Binding this site means covering two different kinds of surface with one set of loops. Part of it is greasy: strands that show leucine, isoleucine, alanine and tyrosine, beside a loop rich in proline and phenylalanine. The rest is polar and uneven, with a glycine-containing loop that carries an aspartate and a histidine, and a lone arginine at the far side. A binder has to bury its hydrophobic side chains against the first without stranding polar groups, and meet the second without placing like charges together.

The target is latexin from Polypteridae, and the binder is a nanobody. All structures and binding outcomes described here are computed predictions; none has been measured. Numbering runs sequentially along each chain as shown, so nanobody positions may differ from standard antibody schemes.

Target sequence: MKELNPSYYETTRAAQVALHYTNYQHASLFSHFSYGTVKSCSLEELPGVGNKYHLVFTEDKTSSEDVMGIHTAQILFSHTETRTAPQVNCTYNDTAKANTADDEHAFYEHMRKQGKLVDGKYIPDGHGNIPAEMKPFWLLGRIASSYVMWQESSESTLYNMATVLSFQQLRPEDDFLDFEYVVLLHDMVSQEITQWSMHVRWNPTQGVKVLNYARDPRNIPFPGTAKATMSPASLS
Starting nanobody: EVQLVESGGGLVQAGGSLRLSCVASGITFALVLMAWYRQPPGNERDWVATILVLLTFYADSVKGRFTVSRDNAKNTLYLQMNSLEPEDTATYYCWDYVEEIWGQGTLVTVSS

In the starting model, the binder's Val32 and Val98 lie against target Tyr122, while Leu33 and Leu52 cover the strands around target Leu184, His186 and Ile193. Binder Tyr97 reaches target Leu184, Gln195, Arg218 and Ile220, and binder Glu100 forms a salt bridge with target Arg218. From the framework, binder Arg70 and Asn72 hydrogen-bond to the loop at target Gly126 and His127.

### Trial 1: F29I and F57P

The first trial pairs F29I in CDR1 with F57P in CDR2. Phe29 only grazes target Asp125 and Gly126, whereas Phe57 lies firmly against target His186 and Gln191. The predicted effect of the pair on binding is strongly negative. The model finds no dependable placement for this variant, so its contacts cannot be read. One plausible reason is that proline removes the aromatic surface that covered His186 and Gln191, though the trial does not separate the two substitutions.

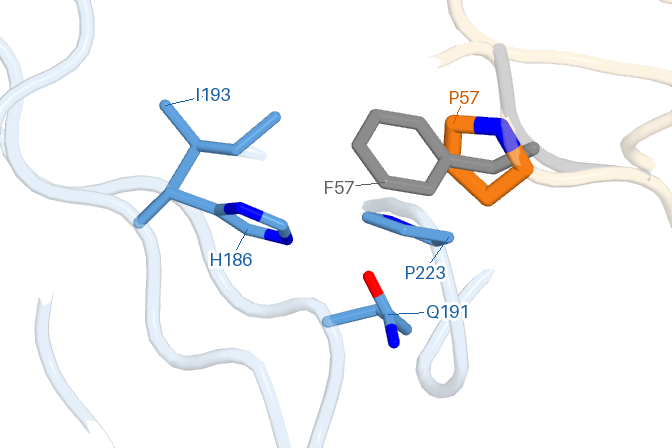
F57P in close-up, laid onto the earlier design's pose, near target His186, Gln191, Ile193 and Pro223; the old side chain is gray, the new one orange and the target blue. In every panel, a dashed line is a polar contact in that particular model; some don't hold up in repeat predictions, and the text doesn't count them.

### Trial 2: F29I, L33F, L52I and L54M

This trial starts again from the unchanged design and combines F29I, L33F, L52I and L54M. Leu33 touches target Leu184, Ile193 and Phe222; Leu52 touches target Ala162, His186 and Ile193; Phe29 and Leu54 sit at the margin. The binder is altered by these substitutions, and its grip on the target is, by prediction, greatly loosened. The binder shifts on the surface. Phe33 keeps only Leu184, Ile52 keeps only Ile193, and Tyr97 loses Leu184 and Arg218, while Leu55 gains His186. The new side chains are still hydrophobic, so the likelier fault is their shape and size in a closely fitted patch.

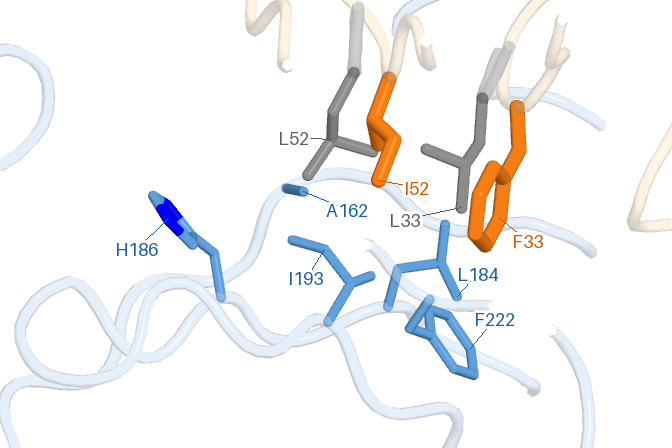
L52I and L33F in close-up, with target Ala162, Leu184, His186, Ile193 and Phe222.

### Trial 3: L33M, L52P, L55P and F57N

The substitutions here are L33M, L52P, L55P and F57N, again on the starting design. Three of them replace side chains that cover the target's strands; the fourth, at Leu55, replaces one that only brushes target His186. After these changes, the binder is predicted to bind much more loosely. No reliable pose emerges, so individual contacts cannot be followed. Two prolines and an asparagine together take away much hydrophobic surface, which probably contributes, but no single substitution can be blamed.

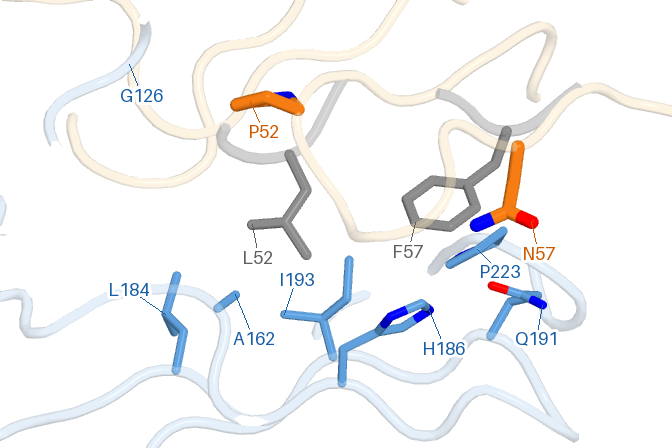
F57N and L52P in close-up, laid onto the earlier design's pose, near target Gly126, Ala162, Leu184, His186, Gln191, Ile193 and Pro223.

### Trial 4: L54K

A single substitution, L54K, places a positive charge at the tip of CDR2, where Leu54 lightly touches target His127 and Gly128. In terms of binding the target, L54K presumably makes the binder inferior to the best design so far. Lys54 touches the same two residues just as lightly, while neighboring Leu52 loses its contact with target His186. The lysine gains no acidic partner here, which may be why its charge brings no visible benefit.

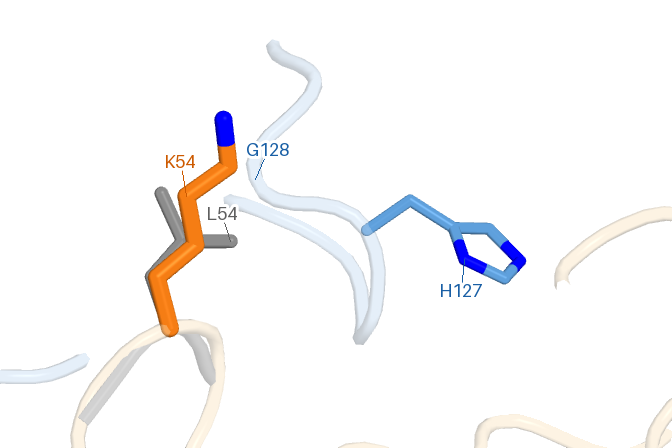
L54K in close-up, beside target His127 and Gly128.

### Trial 5: V32T

V32T exchanges a methyl group for a hydroxyl in CDR1. Val32 sits against target Tyr122, Asp125 and Thr163. The predicted effect of V32T on binding is strongly negative, and the model no longer places the binder with any confidence. Since threonine is close to valine in size, the likely cost is polarity: a hydroxyl now sits where a hydrocarbon surface faced the tyrosine.

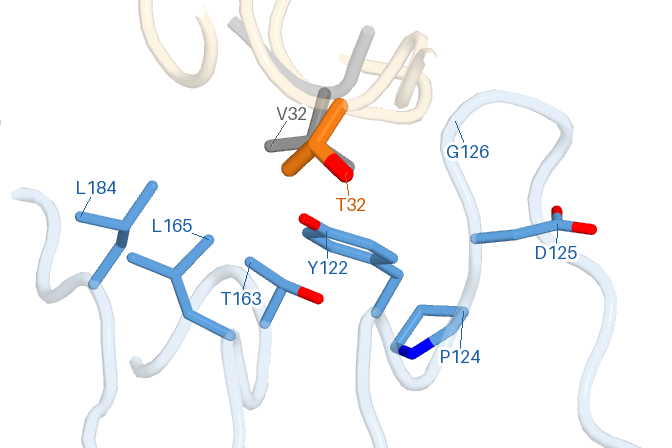
V32T in close-up, with target Tyr122, Pro124, Asp125, Gly126, Thr163, Leu165 and Leu184.

### Trial 6: L55K

L55K changes a CDR2 residue whose only contact is a slight one with target His186. The binder is altered by L55K, yet its grip on the target is predicted to stay about as it was. Lys55 makes no lasting contact with the target. Leu55 contributed little to begin with, so little is probably lost. With no gain to justify it, the substitution is not carried forward.

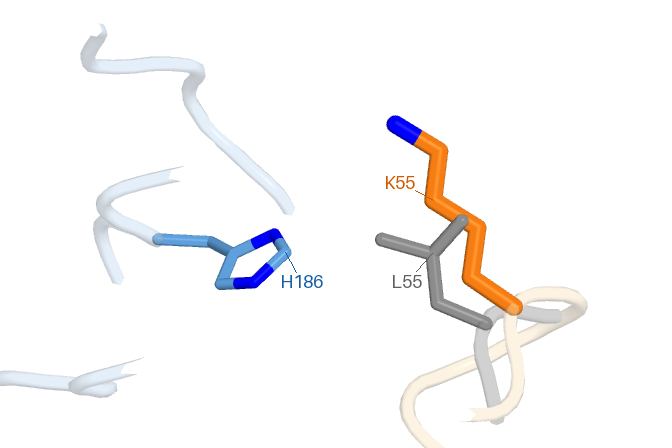
L55K in close-up, with target His186.

### Trial 7: L33I and V53N

L33I reshapes a buried side chain, and V53N introduces an amide. Leu33 covers target Leu184, Ile193 and Phe222; Val53 lightly touches several residues from target Pro124 to Gly128, along with Ala162 and Thr163. After L33I and V53N, the binder is predicted to bind far more loosely. Asn53 does form a hydrogen bond to the backbone of Ala162, and Ile33 gains Ile220, but Ile33 gives up Ile193 and Phe222. Elsewhere, Val32 loses Asp125, Leu52 loses His186 and Asn72 loses its hydrogen bond to His127. One new polar contact apparently does not repay those losses.

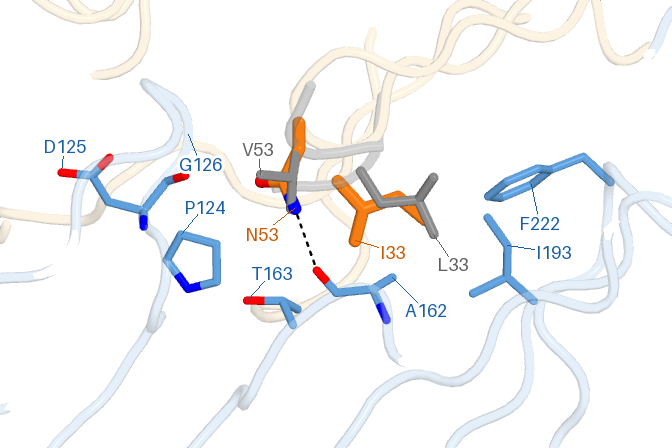
V53N and L33I in close-up, with target Pro124, Asp125, Gly126, Ala162, Thr163, Ile193 and Phe222.

### Trial 8: F29H, A30G, V32I and E100D

Four substitutions come together: F29H, A30G and V32I in CDR1, and E100D in CDR3. Phe29 is marginal, Ala30 rests on target Tyr122, Val32 touches Tyr122, Asp125 and Thr163, and Glu100 pairs with target Arg218. In terms of binding the target, the combination presumably makes the binder superior to the best design so far, and all four are carried forward. His29 now lies against Tyr122, and its backbone hydrogen-bonds with that of Gly126. Ile32 keeps Tyr122 and Asp125, and Asp100 keeps the salt bridge. Gly30 leaves Tyr122, and Arg70 loses its packing on Gly126. The added aromatic contact at Tyr122 may help, but the trial cannot apportion the credit.

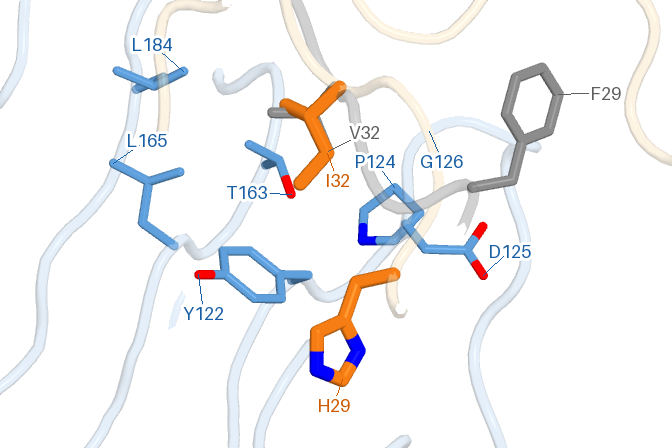
V32I and F29H in close-up, with target Tyr122, Pro124, Asp125, Gly126, Thr163, Leu165 and Leu184.

### Trial 9: V53I and L54K

V53I adds one carbon to a CDR2 side chain that makes only light contacts, and L54K returns, now on the improved background. Leu54 at this stage brushes target Gly126 and His127. The predicted effect of V53I and L54K on binding is positive, and both are carried forward. Ile53 packs against Gly126, while Lys54 still only skims His127 and Gly128. The larger hydrocarbon at position 53 is the more visible change, but the pair was not tested apart, and why lysine is now acceptable remains unclear.

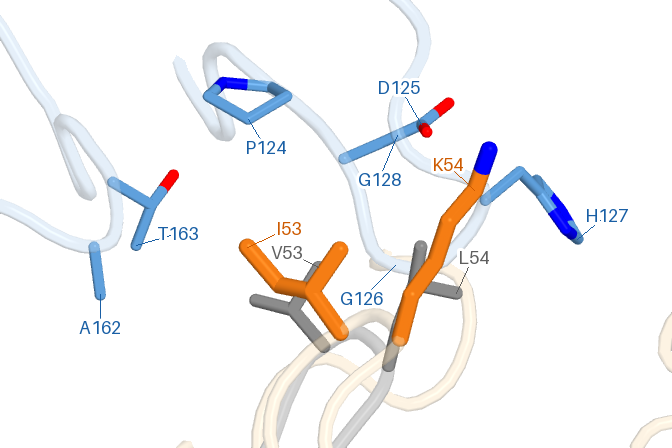
V53I and L54K in close-up, with target Pro124, Asp125, Gly126, His127, Gly128, Ala162 and Thr163.

### Trial 10: G30L, T50V, L52F and Y97D

This trial combines G30L, T50V, L52F and Y97D. Gly30 is marginal, Thr50 touches target Phe222, and Leu52 covers Ala162, His186 and Ile193. Tyr97 packs on Leu184, Arg218 and Ile220, hydrogen-bonds to Gln195, and also bonds to Arg218 through its backbone. The binder is altered by these substitutions, and its predicted grip on the target is greatly loosened. No trustworthy pose remains. Losing the tyrosine's aromatic surface is a likely contributor, but four changes at once leave the cause open.

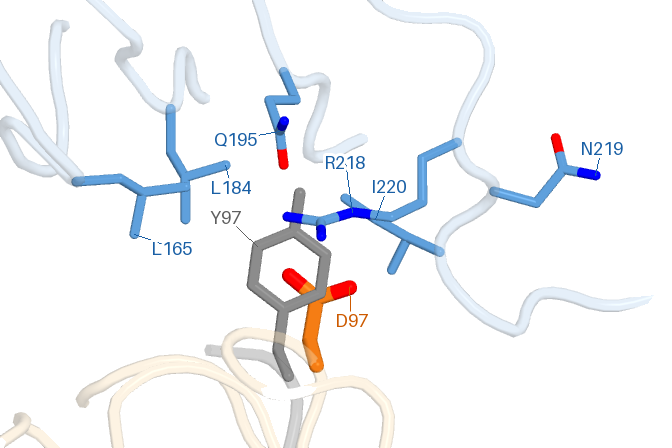
Y97D in close-up, with target Leu165, Leu184, Gln195, Arg218, Asn219 and Ile220.

### Trial 11: L31G

L31G strips a CDR1 residue of its side chain. Leu31 does no more than graze target Gly126. After L31G, the binder is predicted to bind tighter, and the glycine is carried forward. Gly31 grazes Gly126 as before. Around it, Ile32 gains Thr163 and Leu33 gains Phe222, whereas Arg70 loses its hydrogen bond to the backbone of Gly126 and Trp95 loses Pro221. The leucine was doing little for its size, so removing it may let its neighbors settle closer, though these mixed contacts do not prove it.

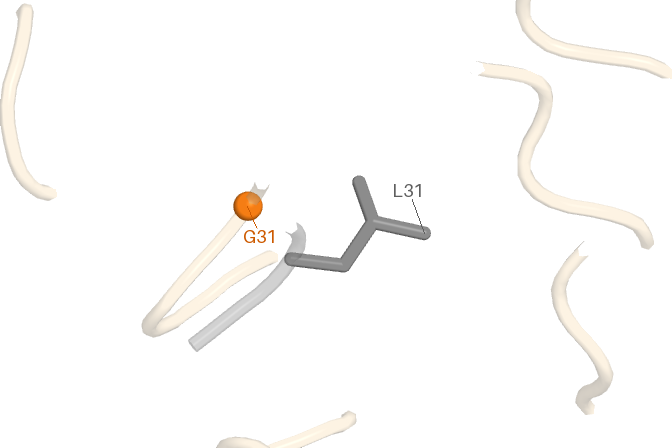
L31G in close-up, with no target residue near enough to be drawn.

### Trial 12: I32E

I32E puts a negative charge where Ile32 packs on target Tyr122, Asp125 and Thr163. In terms of binding the target, I32E presumably makes the binder far inferior to the best design so far. Glu32 does hydrogen-bond to the backbone of Gly126, and Arg70 recovers its own bond there, but contact with Thr163 and the backbone pairing of His29 with Gly126 disappear. Glutamate beside Asp125 sets two like charges close together, a probable source of the penalty.

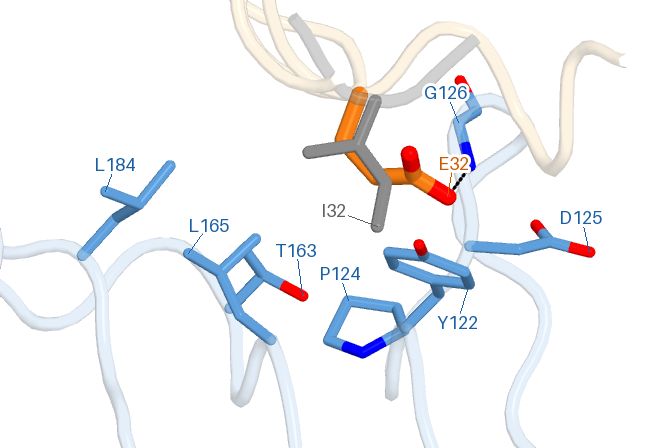
I32E in close-up, with target Tyr122, Pro124, Asp125, Gly126, Thr163, Leu165 and Leu184.

### Trial 13: Y97Q

Y97Q tests the CDR3 tyrosine alone, the residue that joins target Leu184, Gln195, Arg218 and Ile220. The predicted effect of Y97Q on binding is strongly negative. Gln97 holds no stable contact with the target. Leu33 also loses Phe222 and Trp95 loses Ile220, while Phe57 gains Ile193 and Trp95 gains Pro221. Glutamine is polar but has no aromatic ring, so the missing ring is the likeliest explanation.

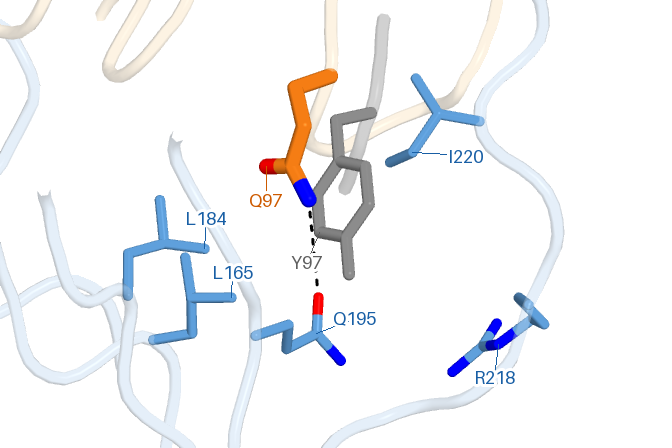
Y97Q in close-up, with target Leu165, Leu184, Gln195, Arg218 and Ile220.

### Trial 14: K54Q and Y97D

K54Q removes the charge at the CDR2 tip, and Y97D places an acid close to target Arg218. Lys54 touches His127 and Gly128 only lightly; Tyr97 has the broad contacts already described. The binder is altered by K54Q and Y97D, and its grip on the target is predicted to be loosened. Gln54 makes the same light contacts as the lysine. Asp97 keeps the backbone hydrogen bond to Arg218 and adds a salt bridge with it, but gives up Leu184, Ile220 and Gln195, and Leu33 loses Phe222. The new charge pair seems not to make up for the lost aromatic surface.

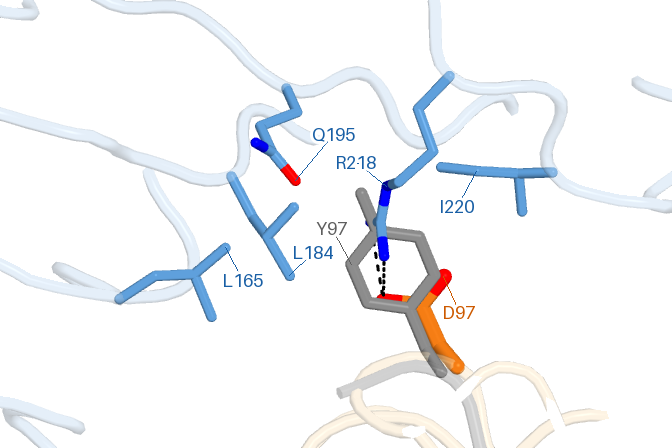
Y97D in close-up, with target Leu165, Leu184, Gln195, Arg218 and Ile220.

### Trial 15: V98T

V98T repeats, in CDR3, the exchange of valine for threonine. Val98 packs on target Tyr122. After V98T, the binder is predicted to bind more loosely. Thr98 remains against Tyr122, and the only other change seen is that Trp95 loses Ile220. A hydroxyl facing the aromatic ring may be less favorable than a methyl group, although the contacts alone hardly account for the result.

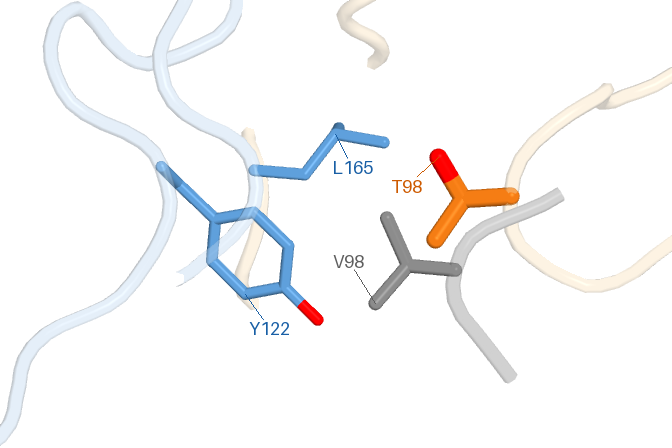
V98T in close-up, with target Tyr122 and Leu165.

### Trial 16: I53A and D100Y

I53A trims the side chain that packs on target Gly126, and D100Y replaces an acid that, in the best design so far, only skims target Arg218. In terms of binding the target, the pair presumably makes the binder far inferior to the best design so far. The model yields no pose firm enough to interpret. Alanine offers less hydrophobic surface and tyrosine gives up the negative charge near an arginine; either could matter, and the trial cannot say which does.

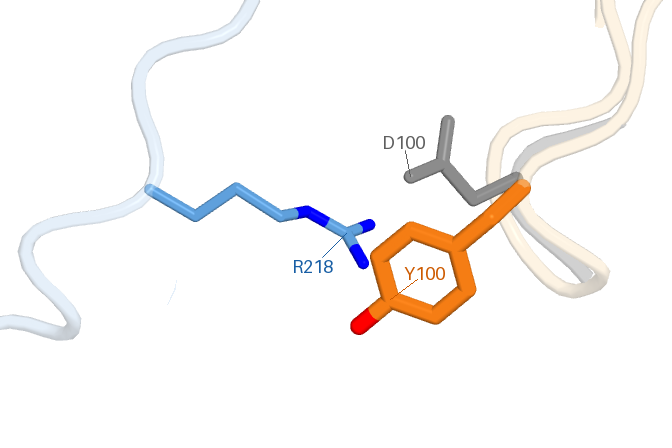
D100Y in close-up, laid onto the earlier design's pose, near target Arg218.

### Trial 17: T28W and G31D

T28W brings a large aromatic side chain to the edge of CDR1, and G31D adds an acid. Thr28 brushes target Tyr122, and Gly31 brushes Gly126. The predicted effect of T28W and G31D on binding is strongly negative. Trp28 finds no settled contact, and Asp31 still only brushes Gly126. Lys54 gains His127, but His29 loses its backbone bond with Gly126 and Ile32 loses Thr163. The added bulk and charge probably disturb CDR1, with the share of each unresolved.

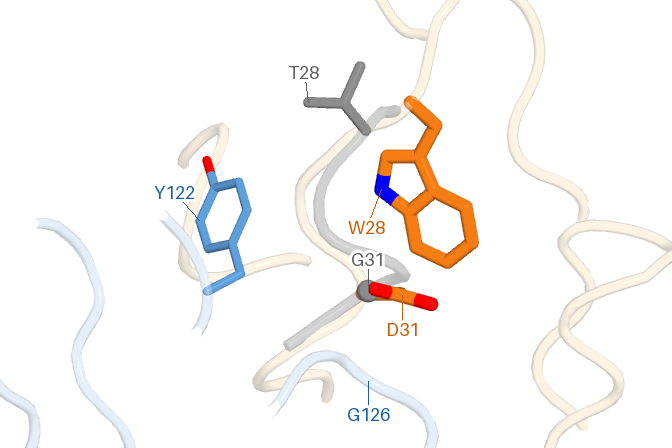
G31D and T28W in close-up, with target Tyr122 and Gly126.

### The final design and what the site wants

The best design overall is the one reached with L31G. It carries F29H, A30G, L31G, V32I, V53I, L54K and E100D, and is predicted to bind far better than the starting nanobody.

Final nanobody: EVQLVESGGGLVQAGGSLRLSCVASGITHGGILMAWYRQPPGNERDWVATILIKLTFYADSVKGRFTVSRDNAKNTLYLQMNSLEPEDTATYYCWDYVEDIWGQGTLVTVSS

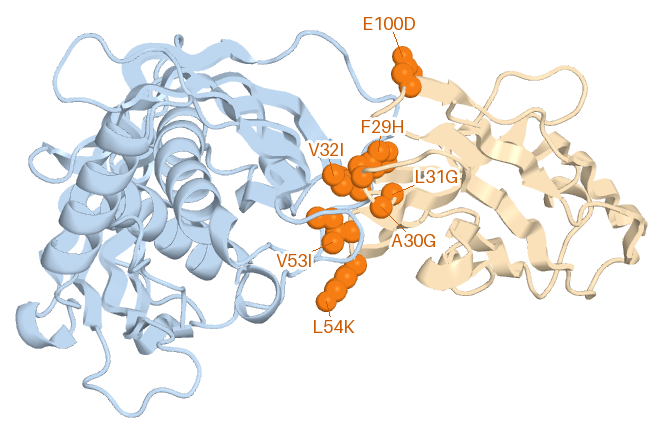
The whole final complex, with the target pale blue, the binder pale orange, and the side chains that differ from the start shown as orange spheres.

The predictions favor a binder that treats this site as mainly hydrophobic. The clearest demands come from substitutions tested alone. Position 32, facing target Tyr122, Asp125 and Thr163, calls for a branched hydrocarbon: threonine and glutamate are both predicted to fare far worse. Position 97 calls for tyrosine, which packs on Leu184 and Ile220 while still reaching Gln195 and Arg218; glutamine alone is predicted to be far worse, and aspartate scores poorly in both of its combinations, even with a salt bridge. Position 98 prefers valine to threonine against Tyr122. Position 31 does well as glycine.

Other lessons are less certain, because substitutions came together. Leucine at 33 and 52 and phenylalanine at 57 cover the strands around His186 and Ile193, and every trial that replaces any of them is predicted to do far worse. Isoleucine at 53 and histidine at 29 enter only through improved combinations, beside Gly126 and Tyr122. Lysine at 54 seems to depend on its background, being unfavorable alone in the starting design but accepted alongside Ile53. Position 55 tolerates lysine without benefit.

What the predictions advise against is polarity or negative charge beside Tyr122 and Asp125, and trading broad hydrophobic contact for a single new hydrogen bond or salt bridge.